Mutations at a nanobody interface with a Gallaecimonas transcriptional regulator

An aspartate at the very end of the target chain was the most distinctive residue of the site, offering both a charged side chain and backbone atoms for hydrogen bonding. The target was a transcriptional regulator from Gallaecimonas, possibly a single domain of it, and the binder was a nanobody of 113 residues. All structures and effects on binding described here were computed, not measured.

Target sequence: MNQSLQFLDAAVFDEASGSIRLDATFNGWRIPCYFHASWFDESQLLAAQADDLINREQLRMEDVIEEALAAEALDVQGELHFD

Starting nanobody: DVQLVESGGGLVQPGGSLRLSCAASESLSPFSILAWYRQGPGEQRELVAVIVAGDRTNYADSVKGRFTISRDNAKNMVYLLMSNLRPEDTAVYYCNRFGHRPWGQGTQVTVSS

This is the structural model for those sequences.
């Protein structure tokens, strides 16, 4: 087993960025991942929406993180941003 | 709503070159993860090339050294320059942002004598 992807923390609304944050742990490294409003087809995310969006979309969010890690698509900050 | 439209496909001989274009209907965020995918007859769609912020790129092993992904933010364009084409590169090529659905119509590339 050469790769291990886990989501050890819950997805949460990140007030600083106005996005939903879901951190991945990949082969022992923590990868911050941010899902911005347009990824959810919204013009803006509000904290009150976050639990519903997370509940509906978390499997899709996890799938795209896995795809991006397999593609080695981390940015220069070591993060993933989806819009 | 941002839409991505592929173009530039065609029939080309082995060893030839082709540039695919992907036009965005609106400005894309500079942090967008943009990719080209392809799907050959009876095959699953596969990732071909990805570009992220800061001009970082990555490629499928089957196309490394032959294909180049690029973007022009001023024109809202993503490109795939394909060189030294082979029959196994025959596929419908798709441009998309990671995690987005639905897919566009794609553009057909056919490499044949």
């Amino acid at each position: 087993m050469n790769q291990s992807l886990q989501f050890l923390d819950a997805a949460v609304f990140d007030e600083a960025s106005g996005s939903i944050r879901l951190d991945a742990t990949f082969n022992g490294w923590r990868i911050p991942c941010y899902f911005h409003a347009s990824w959810f087809d919204e013009s803006q995310l509000l904290a009150a929406q976050a639990d519903d969006l997370i509940n509906r979309e978390q499997l899709r969010m996890e799938d795209v993180i896995e795809e991006a890690l397999a593609a080695e698509a981390l940015d220069v900050q070591g993060e993933l941003h989806f819009d | 709503d941002v839409q991505l439209v592929e173009s530039g496909g065609g029939l080309v001989q082995p060893g030839g070159s082709l540039r695919l274009s992907c036009a965005a209907s609106e400005s894309l965020s500079p942090f967008s993860i943009l990719a080209w995918y392809r799907q050959g007859p009876g095959e699953q769609r596969e990732l071909v090339a990805v570009i992220v912020a800061g001009d970082r790129t990555n490629y499928a092993d089957s196309v490394k050294g032959r294909f180049t992904i690029s973007r022009d933010n001023a024109k809202n364009m993503v490109y795939l320059l394909m060189s030294n084409l082979r029959p196994e590169d025959t596929a419908v090529y798709y441009c998309n942002r990671f995690g987005h659905r639905p897919w566009g119509q794609g553009t057909q590339v056919t490499v044949s004598s």

Residues are numbered sequentially along each chain, not by an antibody scheme. In the starting model, the nanobody's CDR1 lay against the target's His36, His81, Phe82 and terminal Asp83. CDR2 followed the target loop around Ala73, while CDR3 reached both Asp83 and the helix running from Arg60 to Ala71. Every mutation was made in the nanobody, and each mutant was compared with the best design up to that point, called the reference.

1. The first mutant carried phenylalanine in place of Val52, a CDR2 residue that rested against the target's Ala73. In terms of predicted binding, it was a large step backward from the reference. The complex could not be modelled reliably, so the new contacts were unknown. A compact valine can sit close to an alanine and its surrounding backbone, and the ring probably needed more room than this loop allowed.

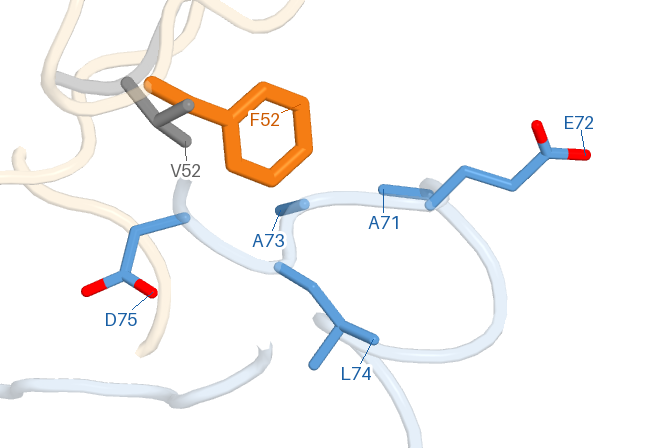
Phenylalanine in place of Val52, laid onto the earlier design's pose beside target residues Ala71 to Asp75, with the old side chain gray, the new one orange and the target's residues blue. Here and below, any dashes link polar atoms that lie close in one sampled model; the text counts only contacts that most of the models share.

2. Leucine was introduced in place of Arg97, in CDR3, where the arginine formed a salt bridge with the target's Asp83. The computed comparison put this mutant below the reference, and its placement on the target was uncertain. Leucine has neither a charge nor a side-chain hydrogen-bond donor, so it likely left the acidic end of the target short of a polar partner.

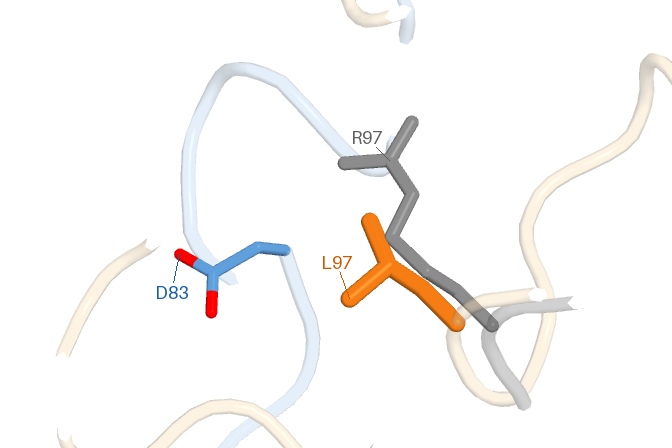
Leucine in place of Arg97, with the target's Asp83.

3. This mutant had tyrosine in place of Phe98. The CDR3 phenylalanine lay against the target's Val64, Glu67, Ala68, Ala71 and Phe82, a mostly nonpolar patch where the helix meets a strand. For binding to the target, the mutation was predicted to be very harmful. No dependable arrangement of the chains emerged. Tyrosine adds only a hydroxyl, which may have crowded the patch or been buried without a hydrogen-bond partner.

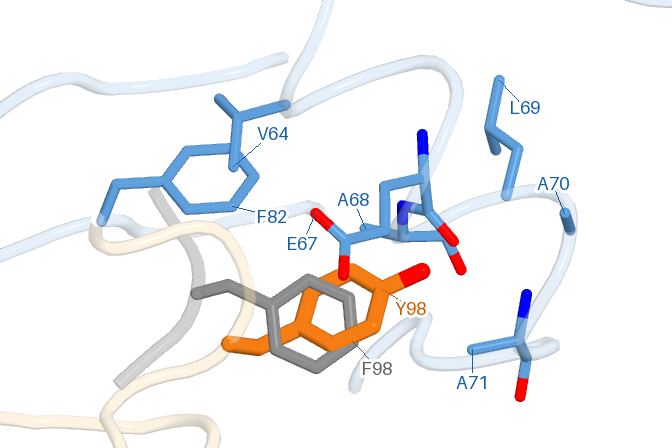
Tyrosine in place of Phe98, laid onto the earlier design's pose near the target's Val64, Glu67, Ala68, Ala71 and Phe82.

4. Leucine was tested in place of Asn58, a CDR2 residue hydrogen-bonded to the backbone of the target's Ala71. Judged against the reference, it conferred diminished predicted binding. The model did not settle on a clear binding position. Although similar in size to asparagine, leucine cannot donate a side-chain hydrogen bond, which plausibly accounted for the loss.

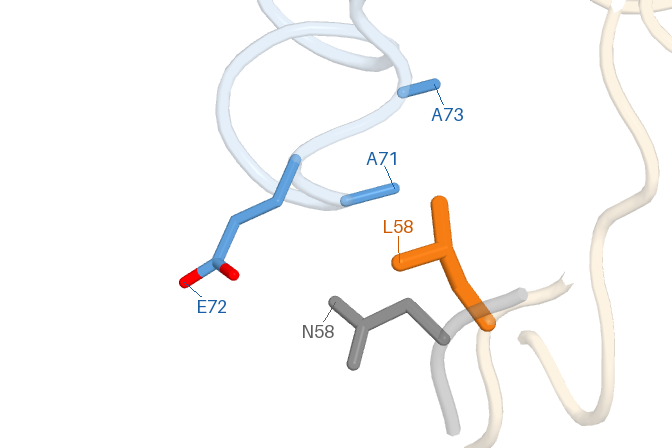
Leucine in place of Asn58, with the target's Ala71, Glu72 and Ala73.

5. Two CDR3 mutations were combined, isoleucine in place of Phe98 and methionine in place of His100. The phenylalanine covered the patch around the target's Ala68 and Phe82, and the histidine hydrogen-bonded to the backbone of Asp83. With both mutations present, the target was predicted to be engaged better, and this mutant became the reference. Ile98 kept contact with Glu67, Ala68 and Phe82, while Met100 gave up the histidine's bond and leaned on the target's Trp39. The nanobody's Arg97 exchanged its salt bridge for a hydrogen bond to the Asp83 backbone. A smaller residue in the patch and a flexible nonpolar one against the tryptophan may both have helped, but their contributions could not be separated here.

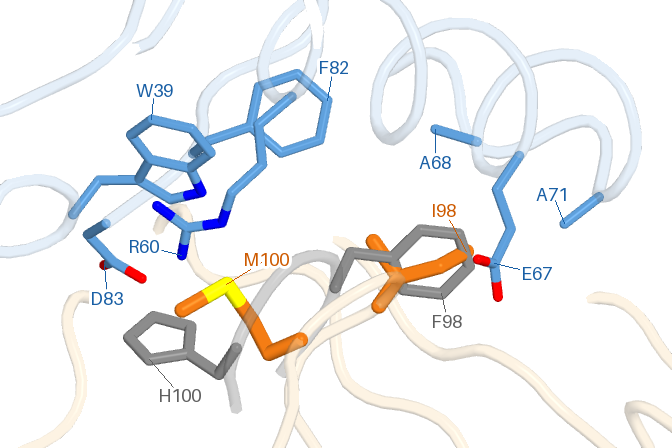
Isoleucine in place of Phe98 and methionine in place of His100, with the target's Trp39, Arg60, Glu67, Ala68, Ala71, Phe82 and Asp83.

6. Isoleucine was placed in CDR1 instead of Phe31, which in the reference lay against the target's His81. In terms of modelled binding, this was an improvement, and the mutation was carried forward. Ile31 touched His36 and Asp83 as well as His81, although a hydrogen bond from the nanobody's Ser29 to Asp83 disappeared. The shorter, branched side chain seemed to fit among these three target residues more readily than the ring.

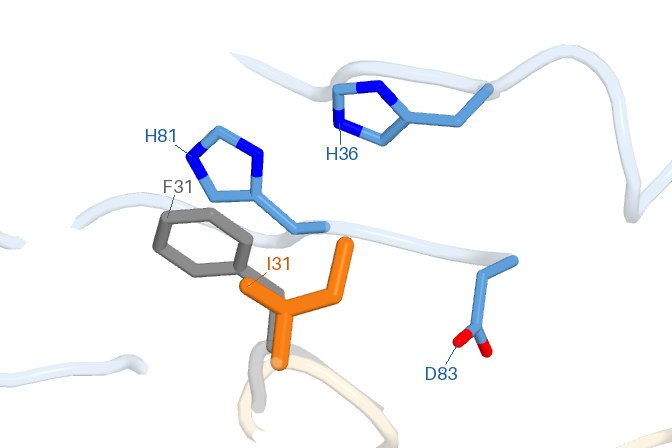
Isoleucine in place of Phe31, with the target's His36, His81 and Asp83.

7. This mutant paired leucine in place of Ile31 with serine in place of Ile33, both in CDR1. Ile31 contacted the target's His36, His81 and Asp83, and Ile33 lay against Ala73 and Phe82. The calculation placed the pair far below the reference and gave no trustworthy complex. Serine probably removed nonpolar cover from Phe82, and leucine's different branching may have fitted poorly, but neither mutation was tested alone.

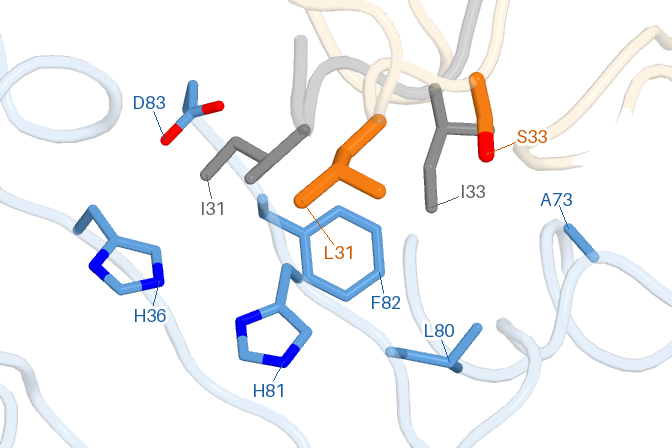
Leucine in place of Ile31 and serine in place of Ile33, with the target's His36, Ala73, His81, Phe82 and Asp83.

8. Serine was introduced in place of Gly99, a CDR3 residue that only grazed the target's Val64 and Glu67. For predicted binding, the mutation was severely harmful, and the nanobody could no longer be positioned with confidence. Such light contacts did not explain the size of the effect. Glycine may have allowed a backbone conformation, or a close approach to the helix, that even a small side chain prevented.

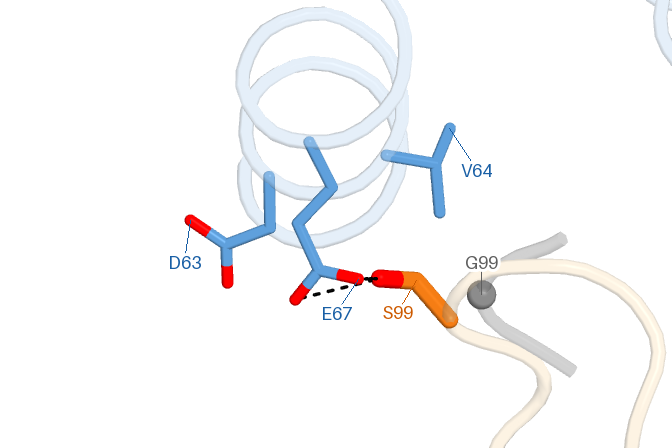
Serine in place of Gly99, with the target's Asp63, Val64 and Glu67.

9. The next mutant had phenylalanine in place of Val50, a CDR2 residue in marginal contact with the target's Ala71 and Ala73. Judged against the reference, it conferred greatly diminished binding in the prediction. Its binding geometry was unresolved. Whatever space lay between the valine and the two alanines was probably too small for an aromatic ring.

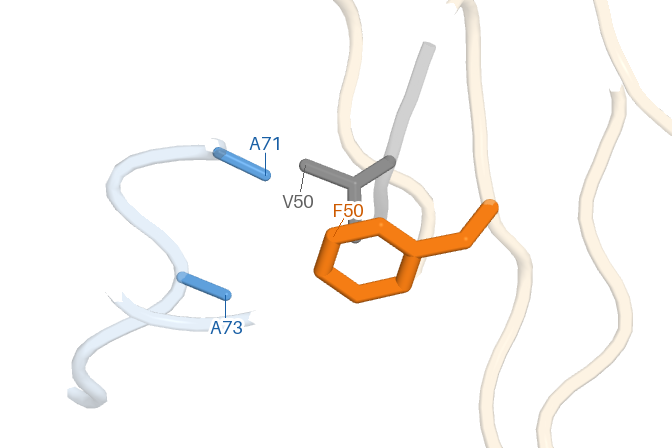
Phenylalanine in place of Val50, with the target's Ala71 and Ala73.

10. Leucine in place of Val52 was combined with glutamate in place of Asn58. These CDR2 positions supplied, respectively, a nonpolar contact with the target's Ala73 and a hydrogen bond to the backbone of Ala71. With the pair in place, the target was predicted to be engaged far worse than by the reference, and no reliable model resulted. Leucine may have been too long, as phenylalanine seemed to be. Charged glutamate cannot donate to a backbone carbonyl and may also have been repelled by the target's Glu72. Either mutation could have been responsible.

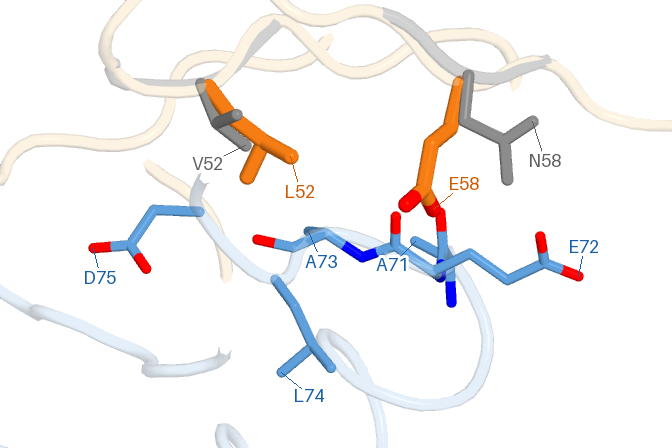
Leucine in place of Val52 and glutamate in place of Asn58, laid onto the earlier design's pose beside target residues Ala71 to Asp75.

11. Arginine was tested in place of Ser32, a CDR1 residue that hydrogen-bonded to the target's Asp83. In terms of predicted binding, it improved on the reference and was retained. Arg32 formed a salt bridge and a backbone hydrogen bond with Asp83, hydrogen-bonded to His36, and lay along both His36 and His81. Elsewhere, the nanobody's Val52 gained contact with the target's Asp75, while Ile31 drew back from Asp83. The gain likely came from a side chain long enough to cover the histidines while pairing its positive charge with the aspartate.

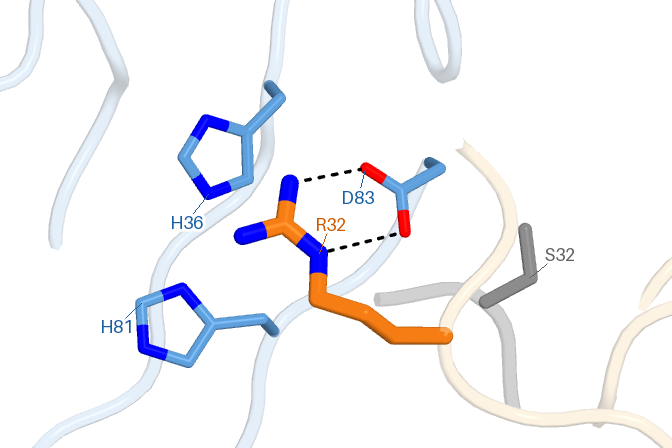
Arginine in place of Ser32, with the target's His36, His81 and Asp83.

12. This mutant carried lysine in place of Arg97, which at this stage hydrogen-bonded to the backbone of the target's Asp83. The computed comparison found it about equivalent to the reference, so arginine was kept. Lys97 preserved the bond and also pressed against Asp83, and the nanobody's Arg56 gained a contact with the target's Asp75. Together with the leucine result, this suggested that position 97 needed a basic hydrogen-bond donor, though not arginine specifically.

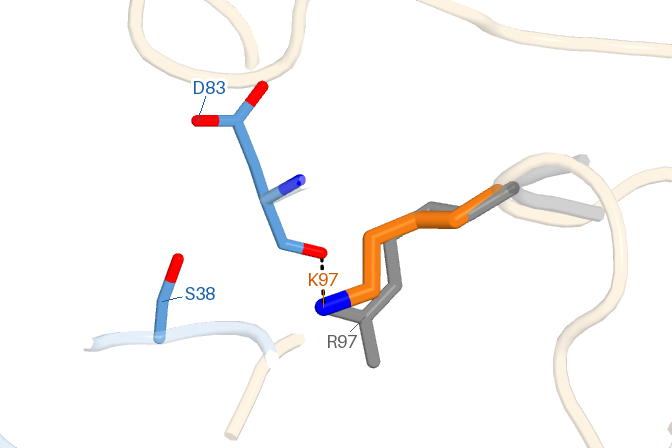
Lysine in place of Arg97, with the target's Ser38 and Asp83.

13. Lysine was introduced in place of Arg56, a CDR2 residue hydrogen-bonded to the backbone of the target's Glu72 and Leu74. For binding to the target, the mutation was predicted to be inconsequential, and it was not carried forward. Lys56 bonded to the same two residues. The loop's backbone apparently accepted either long, positively charged donor.

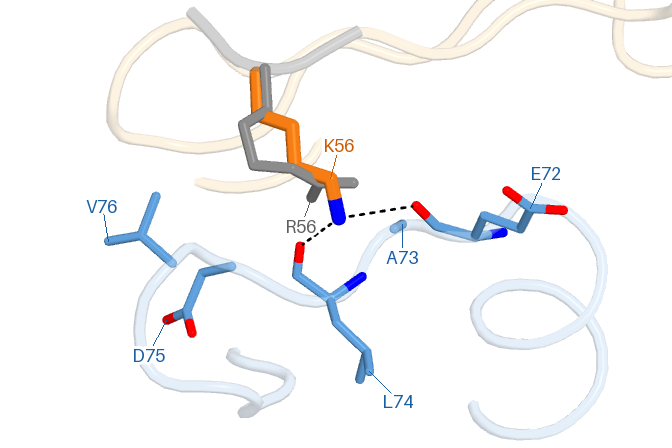
Lysine in place of Arg56, with target residues Glu72 to Val76.

14. Threonine was tested in place of Ile31, which by now only brushed the target's Asp83. Judged against the reference, it conferred diminished binding in the model. Thr31 made the same faint contact, so the interface contacts offered no explanation. Threonine is branched like isoleucine but smaller and polar, and it may have given less support to the CDR1 loop carrying Arg32.

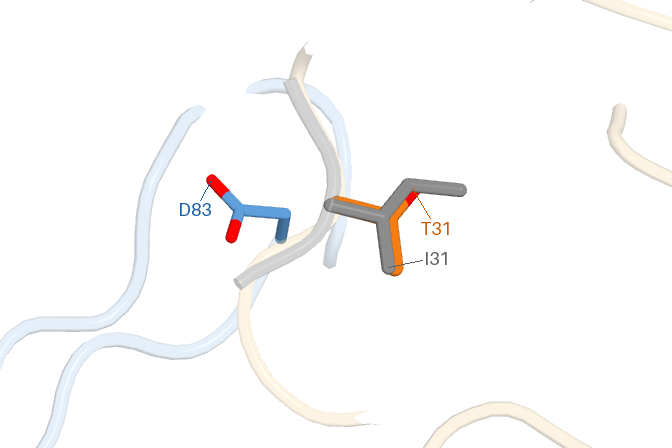
Threonine in place of Ile31, with the target's Asp83.

15. This mutant had phenylalanine in place of Ile98, restoring the starting residue where isoleucine contacted the target's Glu67, Ala68 and Phe82. With this mutation in place, the target was predicted to be engaged far worse, and the complex was poorly defined. The result isolated a preference for isoleucine in this background. Since the starting design had accommodated phenylalanine, the later mutations had perhaps produced a fit with less room for the ring.

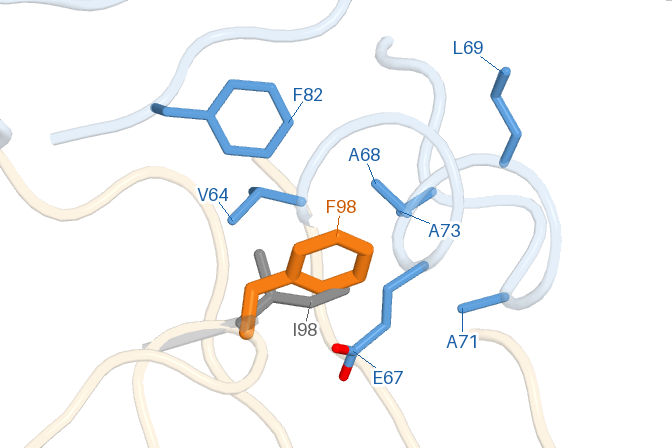
Phenylalanine in place of Ile98, laid onto the earlier design's pose near the target's Val64, Glu67, Ala68, Ala71 and Phe82.

16. Tyrosine in place of Val50 was combined with leucine in place of Gly99. The CDR2 valine lightly touched the target's Ala71 and Ala73, and the CDR3 glycine just reached Val64 and Glu67. In terms of predicted binding, the pair was a large step backward, with no credible placement on the target. The individual effects were unknown, but both mutations added bulk where a larger residue had already been unfavorable, so crowding was a likely cause.

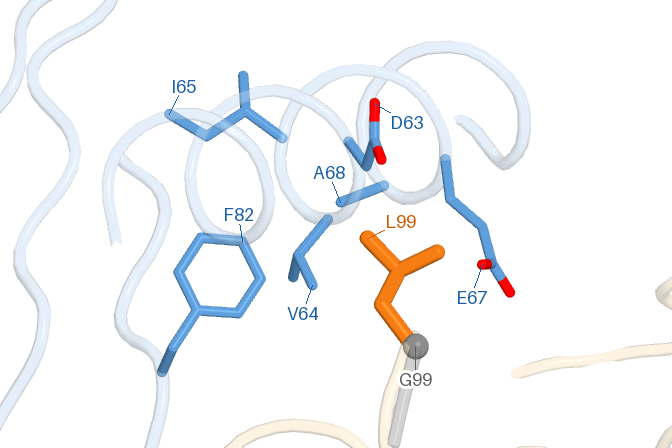
Leucine in place of Gly99, laid onto the earlier design's pose near the target's Asp63, Val64, Glu67, Ala68 and Phe82.

The best design overall was mutant 11, which carried isoleucine in place of Phe31, arginine in place of Ser32, isoleucine in place of Phe98 and methionine in place of His100. It was predicted to bind far better than the starting nanobody, and its interface was modelled with confidence.

Final nanobody: DVQLVESGGGLVQPGGSLRLSCAASESLSPIRILAWYRQGPGEQRELVAVIVAGDRTNYADSVKGRFTISRDNAKNMVYLLMSNLRPEDTAVYYCNRIGMRPWGQGTQVTVSS

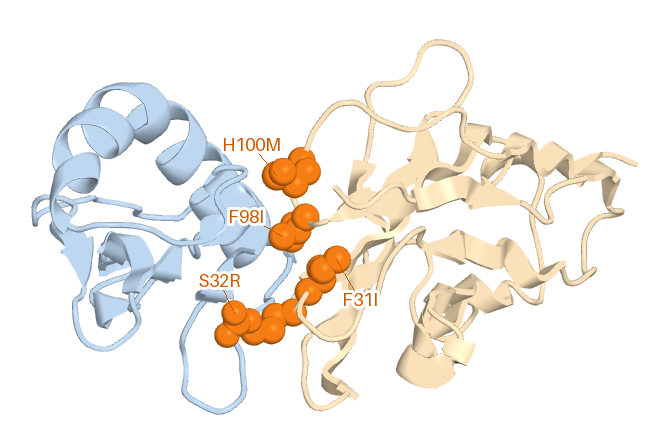
The whole final complex, with the target pale blue, the nanobody pale orange and the side chains that differ from the start shown as orange spheres.

The predictions favored basic side chains around the target's terminal Asp83: arginine at nanobody position 32, which also reached His36 and His81, and arginine or lysine at 97. Isoleucine was preferred at neighboring position 31. On the helix and Phe82 they favored moderately sized nonpolar residues, with isoleucine at 98 and the original isoleucine at 33. Methionine at 100 covered the target's Trp39, although neither position 33 nor 100 was varied alone. The target backbone from Ala71 to Leu74 was best met by hydrogen-bond donors, asparagine at 58 and arginine or lysine at 56. The nanobody's framework residues Tyr37 and Leu47, never mutated, completed the interface at Glu67 and Ala71.

The predictions disfavored aromatic rings at nanobody positions 50 and 52 and, once the other mutations were present, at 98. They also argued against any side chain at Gly99 and against replacing the donors at 58 and 97 with nonpolar residues. Light contact did not signal spare room on this target, and small residues were favored where the nanobody passed close to the helix and its adjoining loop.